User: The target is a bacterial CYTH domain-containing protein: MGLEIERRFLVTDDGWTSHAGPPQPLRQGYLASSAEGITVRMRLRGEDQAWLTLKASADPSGIARHEFEYGIPVSDAEDLWRLAPHRLEKIRYALDLPGGEWVVDCFAEANAPLVLAEVELTRADDALEIPAWCGREVTGQARWSNAVLASDPLQSWGAEERQLWGFR

The starting minibinder is: MSRRSRERRERRESEPLSDSEETEVLREILREYADAYLSGAASDEELADLLAEGIDVVAEMAGFPRSDAAVIVRIAARQEVRRR

This is the structural model for those sequences.
């Protein structure tokens, strides 16, 4: 079962960098994504690892998302990248922090200079210390999903929305 | 058309399926394809029918042209075989 439990935060300063491992360039192409539909996505990490992911955006039960994911050859990922109408690029850093699998994503191109933190939890009720460099929690907000950031990136936001979240 | 394929089609036609239910239908098709492929006993027509069924599901779920759905399904089917 592909159940994921994660929390997501805006990042407010560079305090995370002392915990960070090596940069991992990511390219993500969204072939399908909608609030009422399925997500069909490819991801390429660096030049040599790639995946195809299919997942439901919502489950009528509200309990879990159903998904499956395949490792795929880079050449297949390049084909999917070319098909994808919406794309994003970011650099991911795994962090050496307790409480879960922490990452920080530094978005590039049309989503620059957005920085988000994610932590994948093993159990929903585990205690989690939130680092001081985390700002507002954005867990579960569609605005901040990778799919929506790919189709409606930060640089395309209206002034009111940028002002709401403190971007210029 | 196999009994499993007919039952899947009837289920999809008799009531609307959620995205998660459609995803499970696709998973069933891909698993059946891999089982049939690896058995060595499936005809080319049987394998092609399973791929076509998967292509229909993806095209419907995502609103794709069938040609784009076919790229996705062929990749997924190859990888389902490799998982075994």
């Amino acid at each position: 079962m592909g159940l994921e439990i994660e929390r997501r935060f805006l990042v407010t300063d560079d305090g995370w960098t002392s915990h960070a491992g090596p940069p991992q360039p990511l390219r993500q192409g969204y072939l399908a994504s909608s609030a009422e539909g399925i997500t069909v996505r490819m991801r390429l990490r660096g030049e040599d690892q790639a995946w195809l992911t299919l997942k439901a955006s919502a489950d009528p039960s509200g309990i879990a998302r159903h998904e499956f994911e395949y490792g795929i050859p880079v050449s297949d990922a390049e084909d999917l990248w070319r098909l994808a109408p919406h794309r994003l690029e970011k650099i991911r850093y795994a962090l050496d922090l307790p409480g879960g699998e922490w990452v920080v994503d530094c978005f590039a191109e049309a989503n620059a200079p957005l920085v988000l933190a994610e932590v994948e939890l093993t159990r929903a009720d585990d205690a989690l210390e939130i680092p001081a460099w985390c700002g507002r929690e954005v867990t579960g907000q569609a605005r901040w999903s990778n799919a929506v950031l790919a189709s409606d990136p930060l640089q395309s936001w209206g002034a009111e929305e940028r002002q709401l979240w403190g971007f210029r | 058309m196999s009994r499993r394929s007919r039952e899947r089609r009837e289920r999809r036609e008799s009531e609307p399926l959620s995205d998660s239910e459609e995803t499970e239908v696709l998973r069933e098709i891909l698993r059946e394809y891999a089982d049939a492929y690896l058995s060595g006993a499936a005809s080319d027509e049987e394998l092609a029918d399973l791929l076509a069924e998967g292509i229909d599901v993806v095209a419907e779920m995502a609103g794709f042209p069938r040609s784009d759905a076919a790229v996705i399904v062929r990749i997924a089917a190859r990888q389902e075989v490799r998982r075994r």

Advisor: Every structure and binding outcome here is a prediction drawn from a modeled interface, not a measurement.

User: Does the binder hold the target more tightly or more loosely with aspartate 68 to phenylalanine?

Advisor: Far more loosely, by prediction. Binder Asp68, in helix 4, only grazes target Leu83, and with phenylalanine there the model finds no reliable bound arrangement. A ring beside a leucine looks reasonable, and so faint an original contact does not explain the loss. The starting design remains the parent, the best so far, on which the next substitution is made.

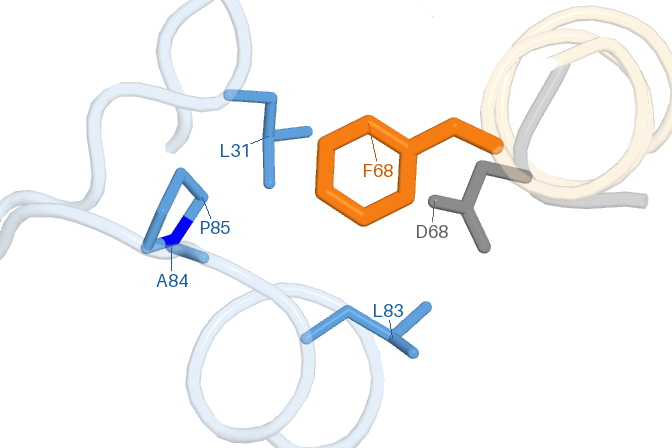
Aspartate 68 to phenylalanine, with the old side chain gray, the new one orange, and target residues including Leu31 and Leu83 blue. In every panel, a dashed line is a polar contact in that particular model; a bond that most other predictions lack is treated as absent in the text.

User: Does threonine 23 to leucine improve binding?

Advisor: Yes, predicted binding improves greatly. Binder Thr23, in helix 2, touches only target Phe68. Leucine keeps that contact and reaches target Ile38, Leu54, Lys55 and Ala56, while binder Phe64 gains target Val40. The longer, nonpolar side chain probably fills a largely hydrophobic patch that threonine leaves open. This variant becomes the parent.

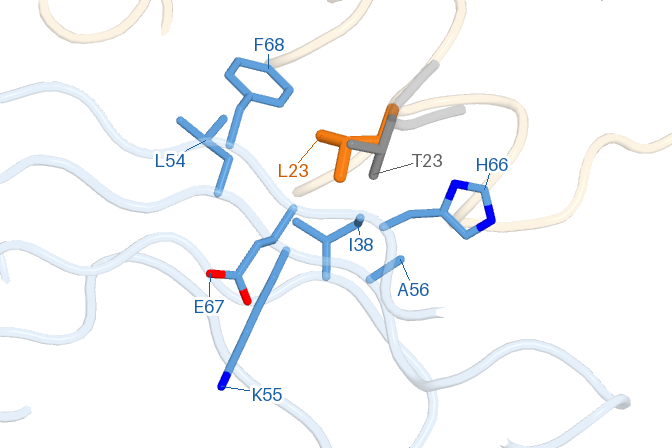
Threonine 23 to leucine, with target Ile38, Leu54, Lys55, Ala56 and Phe68.

User: Summarize the binding consequence of valine 71 to tryptophan.

Advisor: Sharply reduced binding is predicted. Binder Val71, in helix 4, rests against target Leu83, whereas the tryptophan variant cannot be placed on the target with confidence. The large indole may not fit where a compact side chain sits. The parent keeps valine.

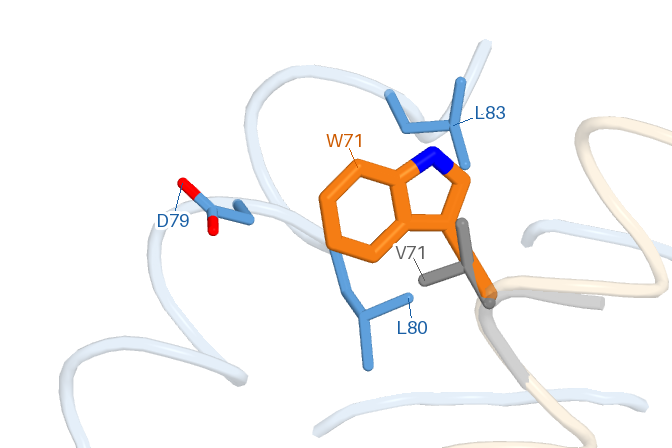
Valine 71 to tryptophan, with target Asp79, Leu80 and Leu83.

User: Is binding tighter or looser than the parent's with glutamine 79 to tyrosine?

Advisor: Much looser, in the model. Binder Gln79, in helix 4, lies against target Tyr70 and Ile72. Tyrosine keeps both, adds target Pro73 and forms a hydrogen bond to target Asp76. Elsewhere, however, binder Leu23 loses target Ile38, and binder Ile75 loses target Ile72. Accommodating the ring may shift the binder, costing more than the local contacts repay.

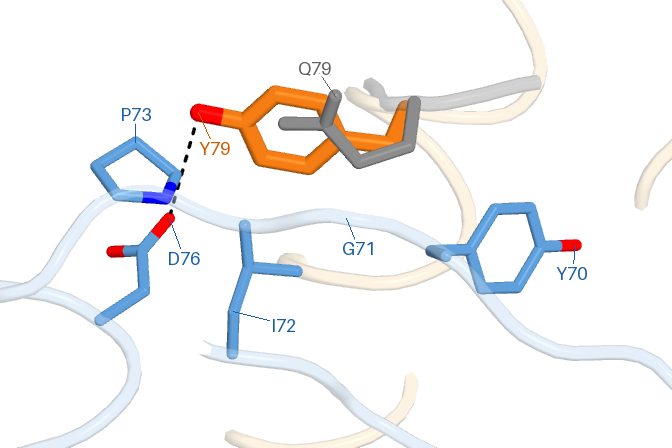
Glutamine 79 to tyrosine, with target Tyr70, Ile72, Pro73 and Asp76.

User: Does aspartate 19 to tyrosine improve binding?

Advisor: No, it is predicted to be roughly neutral. Binder Asp19, in helix 2, touches Gly37 in a target loop, and tyrosine extends that contact to the neighboring Glu36. The ring probably lies at the rim and buries too little to matter. The parent keeps Asp19.

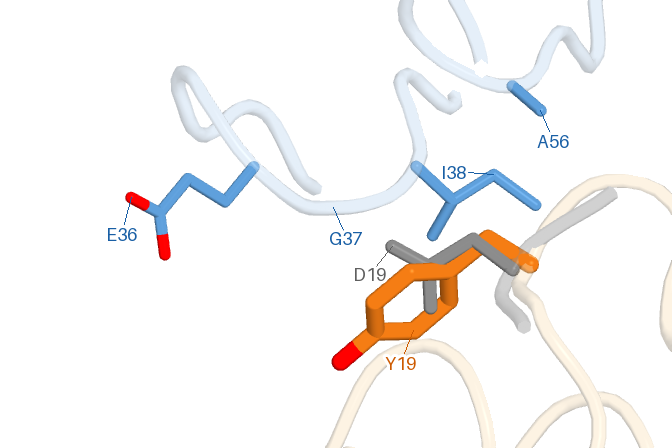
Aspartate 19 to tyrosine, with target Glu36, Gly37 and Ile38.

User: What does arginine 78 to tyrosine do to binding?

Advisor: It greatly reduces predicted binding. Binder Arg78, in helix 4, forms a salt bridge with target Asp76, and the tyrosine variant yields no convincing complex. A neutral, rigid ring cannot reproduce that charge pairing, which suggests that arginine's positive charge or flexible reach matters here.

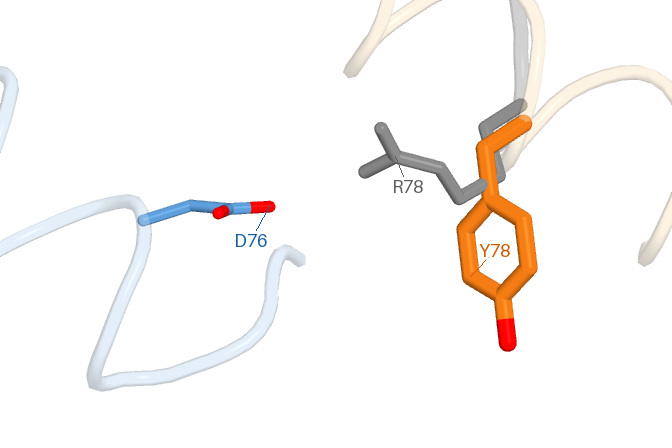
Arginine 78 to tyrosine, with target Asp76.

User: Does glutamine 79 to isoleucine make binding tighter or looser?

Advisor: Far looser, according to the prediction. The parent's Gln79 meets target Tyr70 and Ile72, but with isoleucine the binder's placement becomes uncertain. Isoleucine branches close to the backbone, so, taken with the tyrosine round, this suggests a site that tolerates bulk poorly, even beside hydrophobic target residues.

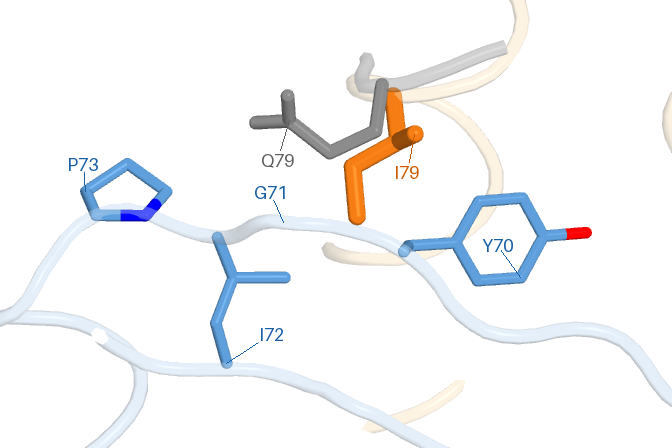
Glutamine 79 to isoleucine, with target Tyr70, Gly71, Ile72 and Pro73.

User: Does arginine 83 to tyrosine strengthen binding?

Advisor: No, modeled binding stays about the same. Binder Arg83, near the end of helix 4, leans on target Tyr70 and donates a hydrogen bond to the backbone of target Glu69. Tyrosine gives up that bond and merely brushes target Tyr70 and Gly71. The arginine's contacts therefore seem to contribute little, perhaps because they are exposed to water. The parent is unchanged.

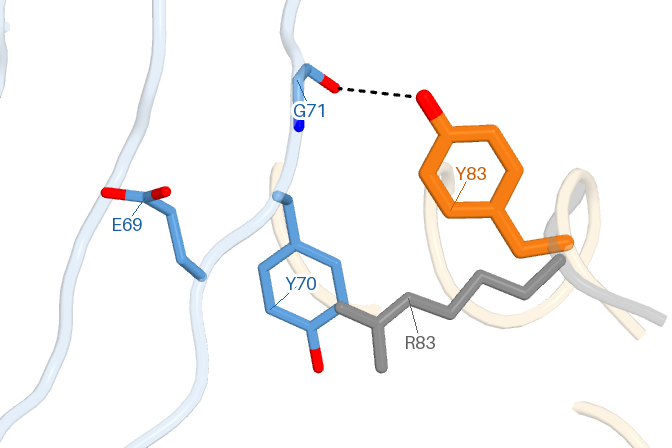
Arginine 83 to tyrosine, with target Glu69, Tyr70 and Gly71.

User: Sum up the effect of isoleucine 75 to glutamine.

Advisor: Much weaker binding is expected. Binder Ile75, in helix 4, nestles among target Ile72, Asp76 and Leu80, and the glutamine variant has no dependable docking position. A likely reason is that a polar amide must shed water to enter this mostly nonpolar spot and gets little in return.

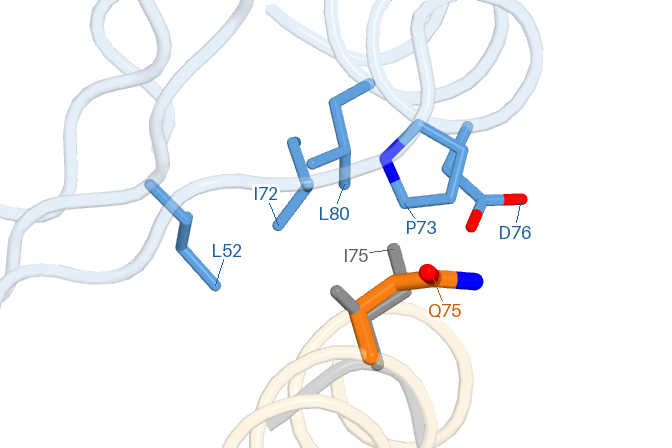
Isoleucine 75 to glutamine, with target Leu52, Ile72, Pro73, Asp76 and Leu80.

User: With arginine 83 to glutamate, does the binder hold more tightly or more loosely?

Advisor: Neither; it is predicted to bind about as well. Glutamate loses the hydrogen bond to the target's Glu69 backbone and only skims target Tyr70. Even reversing the charge makes little difference, which supports reading position 83 as peripheral. Arg83 stays.

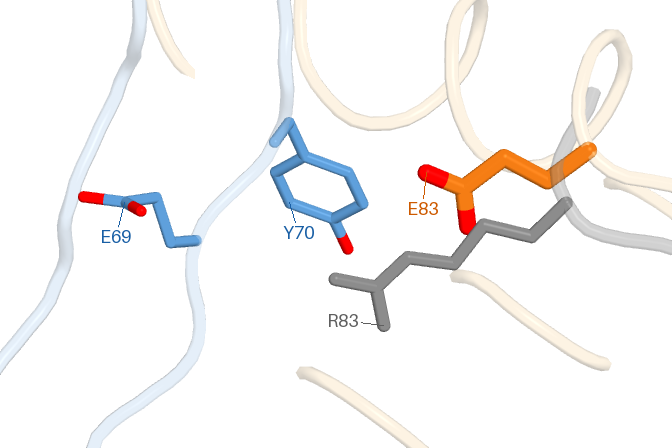
Arginine 83 to glutamate, with target Glu69 and Tyr70.

User: Does glutamine 79 to alanine improve binding?

Advisor: Yes, the prediction improves. Alanine keeps glutamine's contact with target Tyr70 but no longer reaches target Ile72. Binder Asp68 now settles against target Leu83, and binder Arg82 against target Pro73, while binder Asp19 leaves target Gly37 and binder Arg83 loses its hydrogen bond to target Glu69. A small residue that favors helices may let helix 4 seat better. This variant, carrying Leu23 and Ala79, becomes the parent.

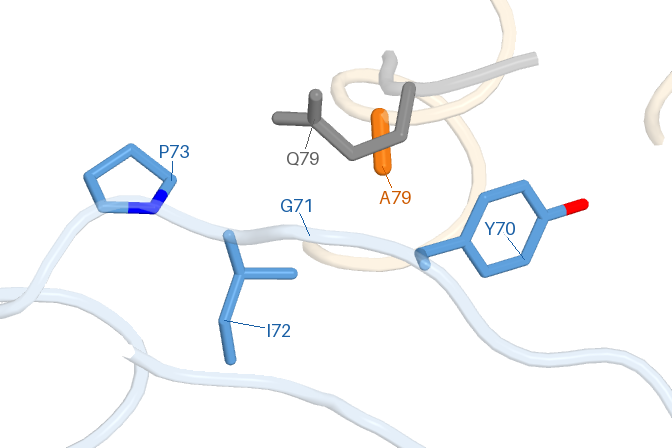
Glutamine 79 to alanine, with target Tyr70, Ile72 and Pro73.

User: On this parent, what is the consequence of isoleucine 75 to glutamine?

Advisor: Greatly reduced binding is predicted again. Binder Ile75 still sits against target Ile72, Asp76 and Leu80, and glutamine again leaves the model without a trustworthy complex. The apparent need for a hydrophobic side chain here holds with either glutamine or alanine one helical turn away at 79.

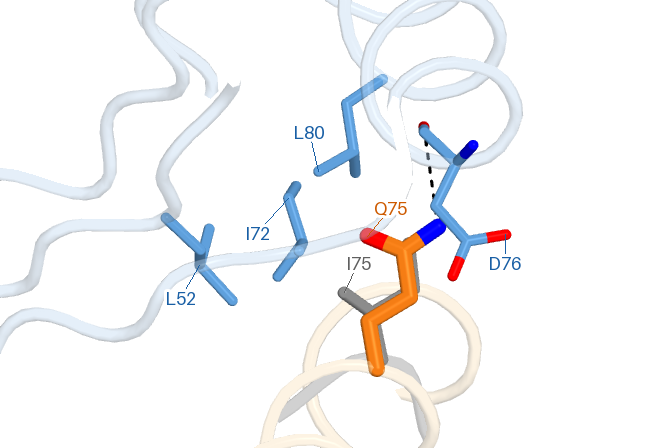
Isoleucine 75 to glutamine, with target Leu52, Ile72, Asp76 and Leu80.

User: Does leucine 30 to phenylalanine tighten or loosen binding?

Advisor: Neither; computed binding is about level with the parent's. Binder Leu30, in helix 2, contacts target Phe68 and Tyr70, and phenylalanine does the same. Binder Asp19 regains target Gry37, while binder Phe64 loses target Val40. Either hydrophobic side chain seems able to cover these two aromatic rings, and the parent keeps leucine.

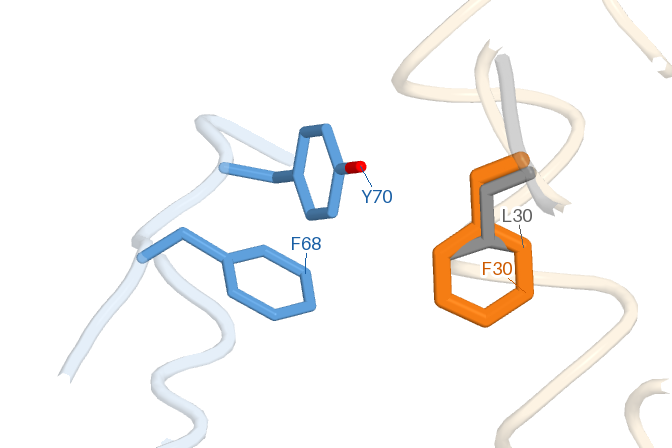
Leucine 30 to phenylalanine, with target Phe68 and Tyr70.

User: Does arginine 83 to lysine help binding?

Advisor: No, it is roughly neutral in the model. Lysine keeps the positive charge and lies against target Tyr70 as arginine does, and binder Leu23 picks up target His66. Aromatic, acidic and basic replacements all fare alike, so the target appears indifferent to the chemistry here. The substitution is not carried forward.

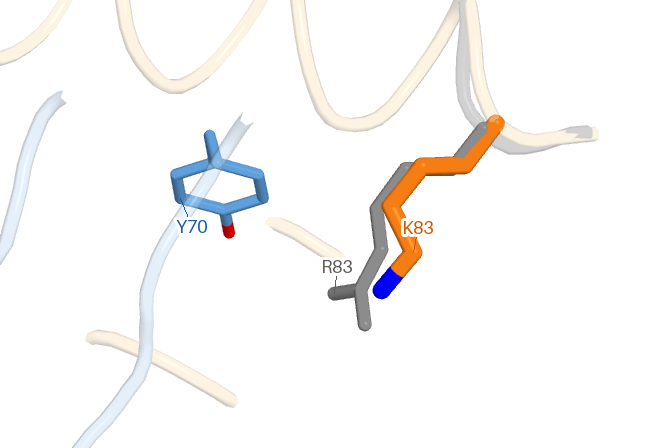
Arginine 83 to lysine, with target Tyr70.

User: Summarize the effect of changing the binder's isoleucine 72 to tyrosine.

Advisor: Predicted binding falls steeply. Binder Ile72, in helix 4, presses on Leu31 and Val40 in the target's strands, and the tyrosine variant has no well-defined bound position. The long ring and its polar hydroxyl are probably a poor match for a snug aliphatic site.

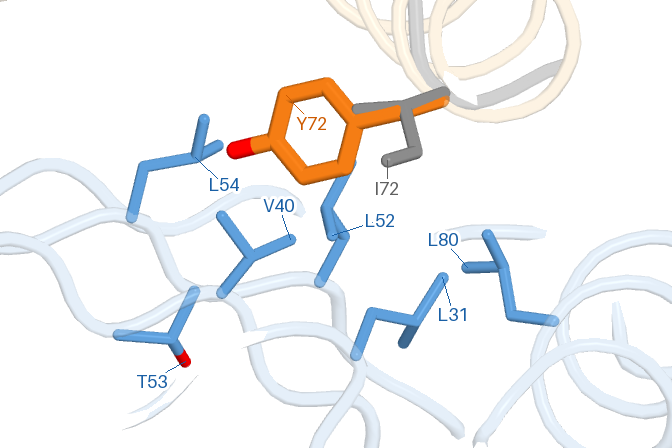
Isoleucine 72 to tyrosine, laid onto the parent's pose, with target Leu31, Val40, Leu52 and Leu54.

User: Is binding tighter or looser with leucine 23 to tyrosine?

Advisor: Much looser, by prediction. In this parent, Leu23 contacts target Leu54, Lys55, Ala56 and Phe68. Tyrosine keeps Leu54 and Ala56 but trades the others for target Ile38 and His66. Its neighbors change partners too: binder Leu26 moves from target Phe68 to Leu54, binder Asp19 moves from target Ile38 to Gly37, and binder Ser20 gains a hydrogen bond to target His66. Binder Phe64 also loses target Ala32. The ring seems too large, levering part of helix 2 off target Phe68.

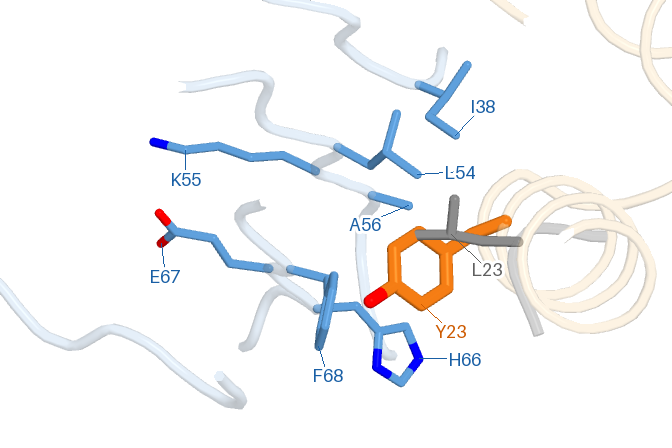
Leucine 23 to tyrosine, with target Ile38, Leu54, Ala56, His66 and Phe68.

User: Does glutamate 80 to leucine improve binding?

Advisor: No, it makes predicted binding worse. Binder Glu80, in helix 4, both touches target Tyr70 and forms a hydrogen bond with it. Leucine keeps the touch but cannot make the bond. Binder Leu30 also loses target Tyr70, although binder Asp19 gains target Gry37 and binder Leu23 gains target His66. The tyrosine's hydroxyl plausibly prefers a polar partner, and the parent keeps Glu80.

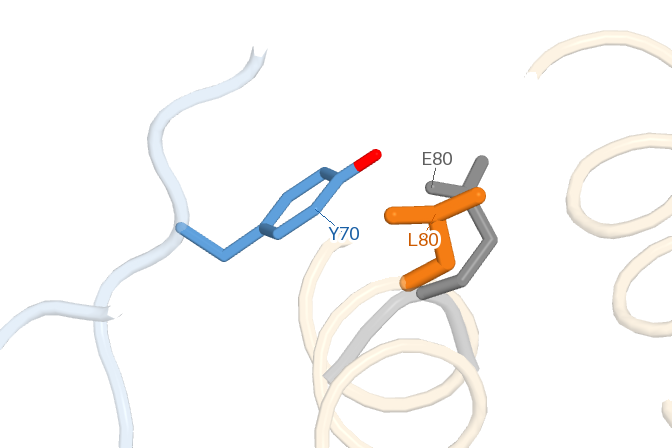
Glutamate 80 to leucine, with target Tyr70.

User: What is the consequence of changing the binder's isoleucine 72 to serine?

Advisor: Severely reduced binding is predicted. Where isoleucine covers target Leu31 and Val40, serine leaves the model unable to settle on a complex. It is probably too small and polar to fill that space. Together with the tyrosine round, this points to a site that needs a medium-sized nonpolar side chain.

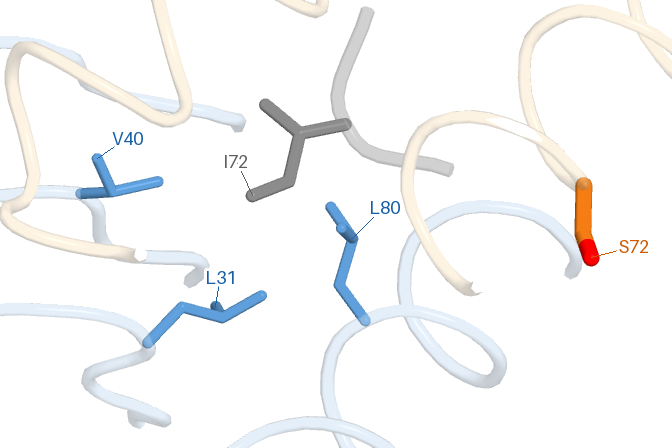
Isoleucine 72 to serine, laid onto the parent's pose, with target Leu31, Val40 and Leu80.

User: Which design is best overall?

Advisor: The one combining threonine 23 to leucine with glutamine 79 to alanine. It is predicted to bind far better than the start, and its interface is modeled with confidence.

Its sequence is: MSRRSRERRERRESEPLSDSEELEVLREILREYADAYLSGAASDEELADLLAEGIDVVAEMAGFPRSDAAVIVRIAARAEVRRR

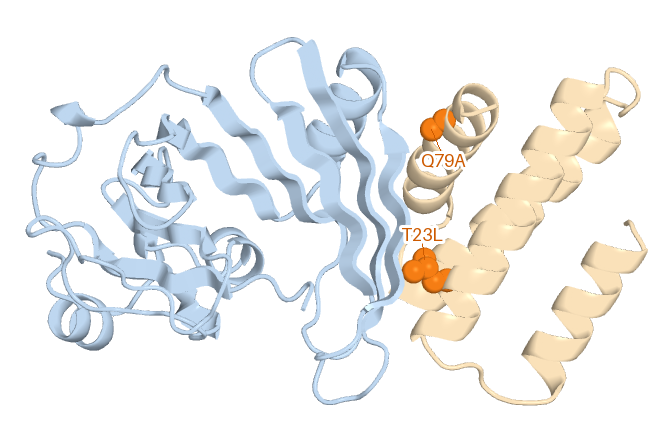
The whole final complex, with the target pale blue, the binder pale orange, and the changed side chains, Leu23 and Ala79, as orange spheres.

User: What does this target want from a binder?

Advisor: The predictions favor two helices laying well-fitted nonpolar side chains across the target's strands and adjoining helix. On binder helix 2, position 23 favors leucine against target Leu54, Ala56 and Phe68, while position 30 accepts leucine or phenylalanine. On helix 4, they favor Val71 against target Leu83, Ile72 against target Leu31 and Val40, and Ile75 against target Ile72 and Leu80, with a small alanine at binder position 79. Binder Leu26, Arg27, Met61 and Phe64 also line the interface, but no substitution tests them.

Two polar pairings appear worth keeping: binder Arg78 with target Asp76, and binder Glu80 with target Tyr70. Binder positions 19 and 83 tolerate the replacements tried, without gain.

The predictions disfavor the large aromatics tried at binder positions 23, 68, 71, 72, 78 and 79, along with isoleucine at 79, leucine at 80 and polar residues at 72 or 75. A side chain that adds contacts of its own can still lower predicted binding, so judge it by how the whole interface sits.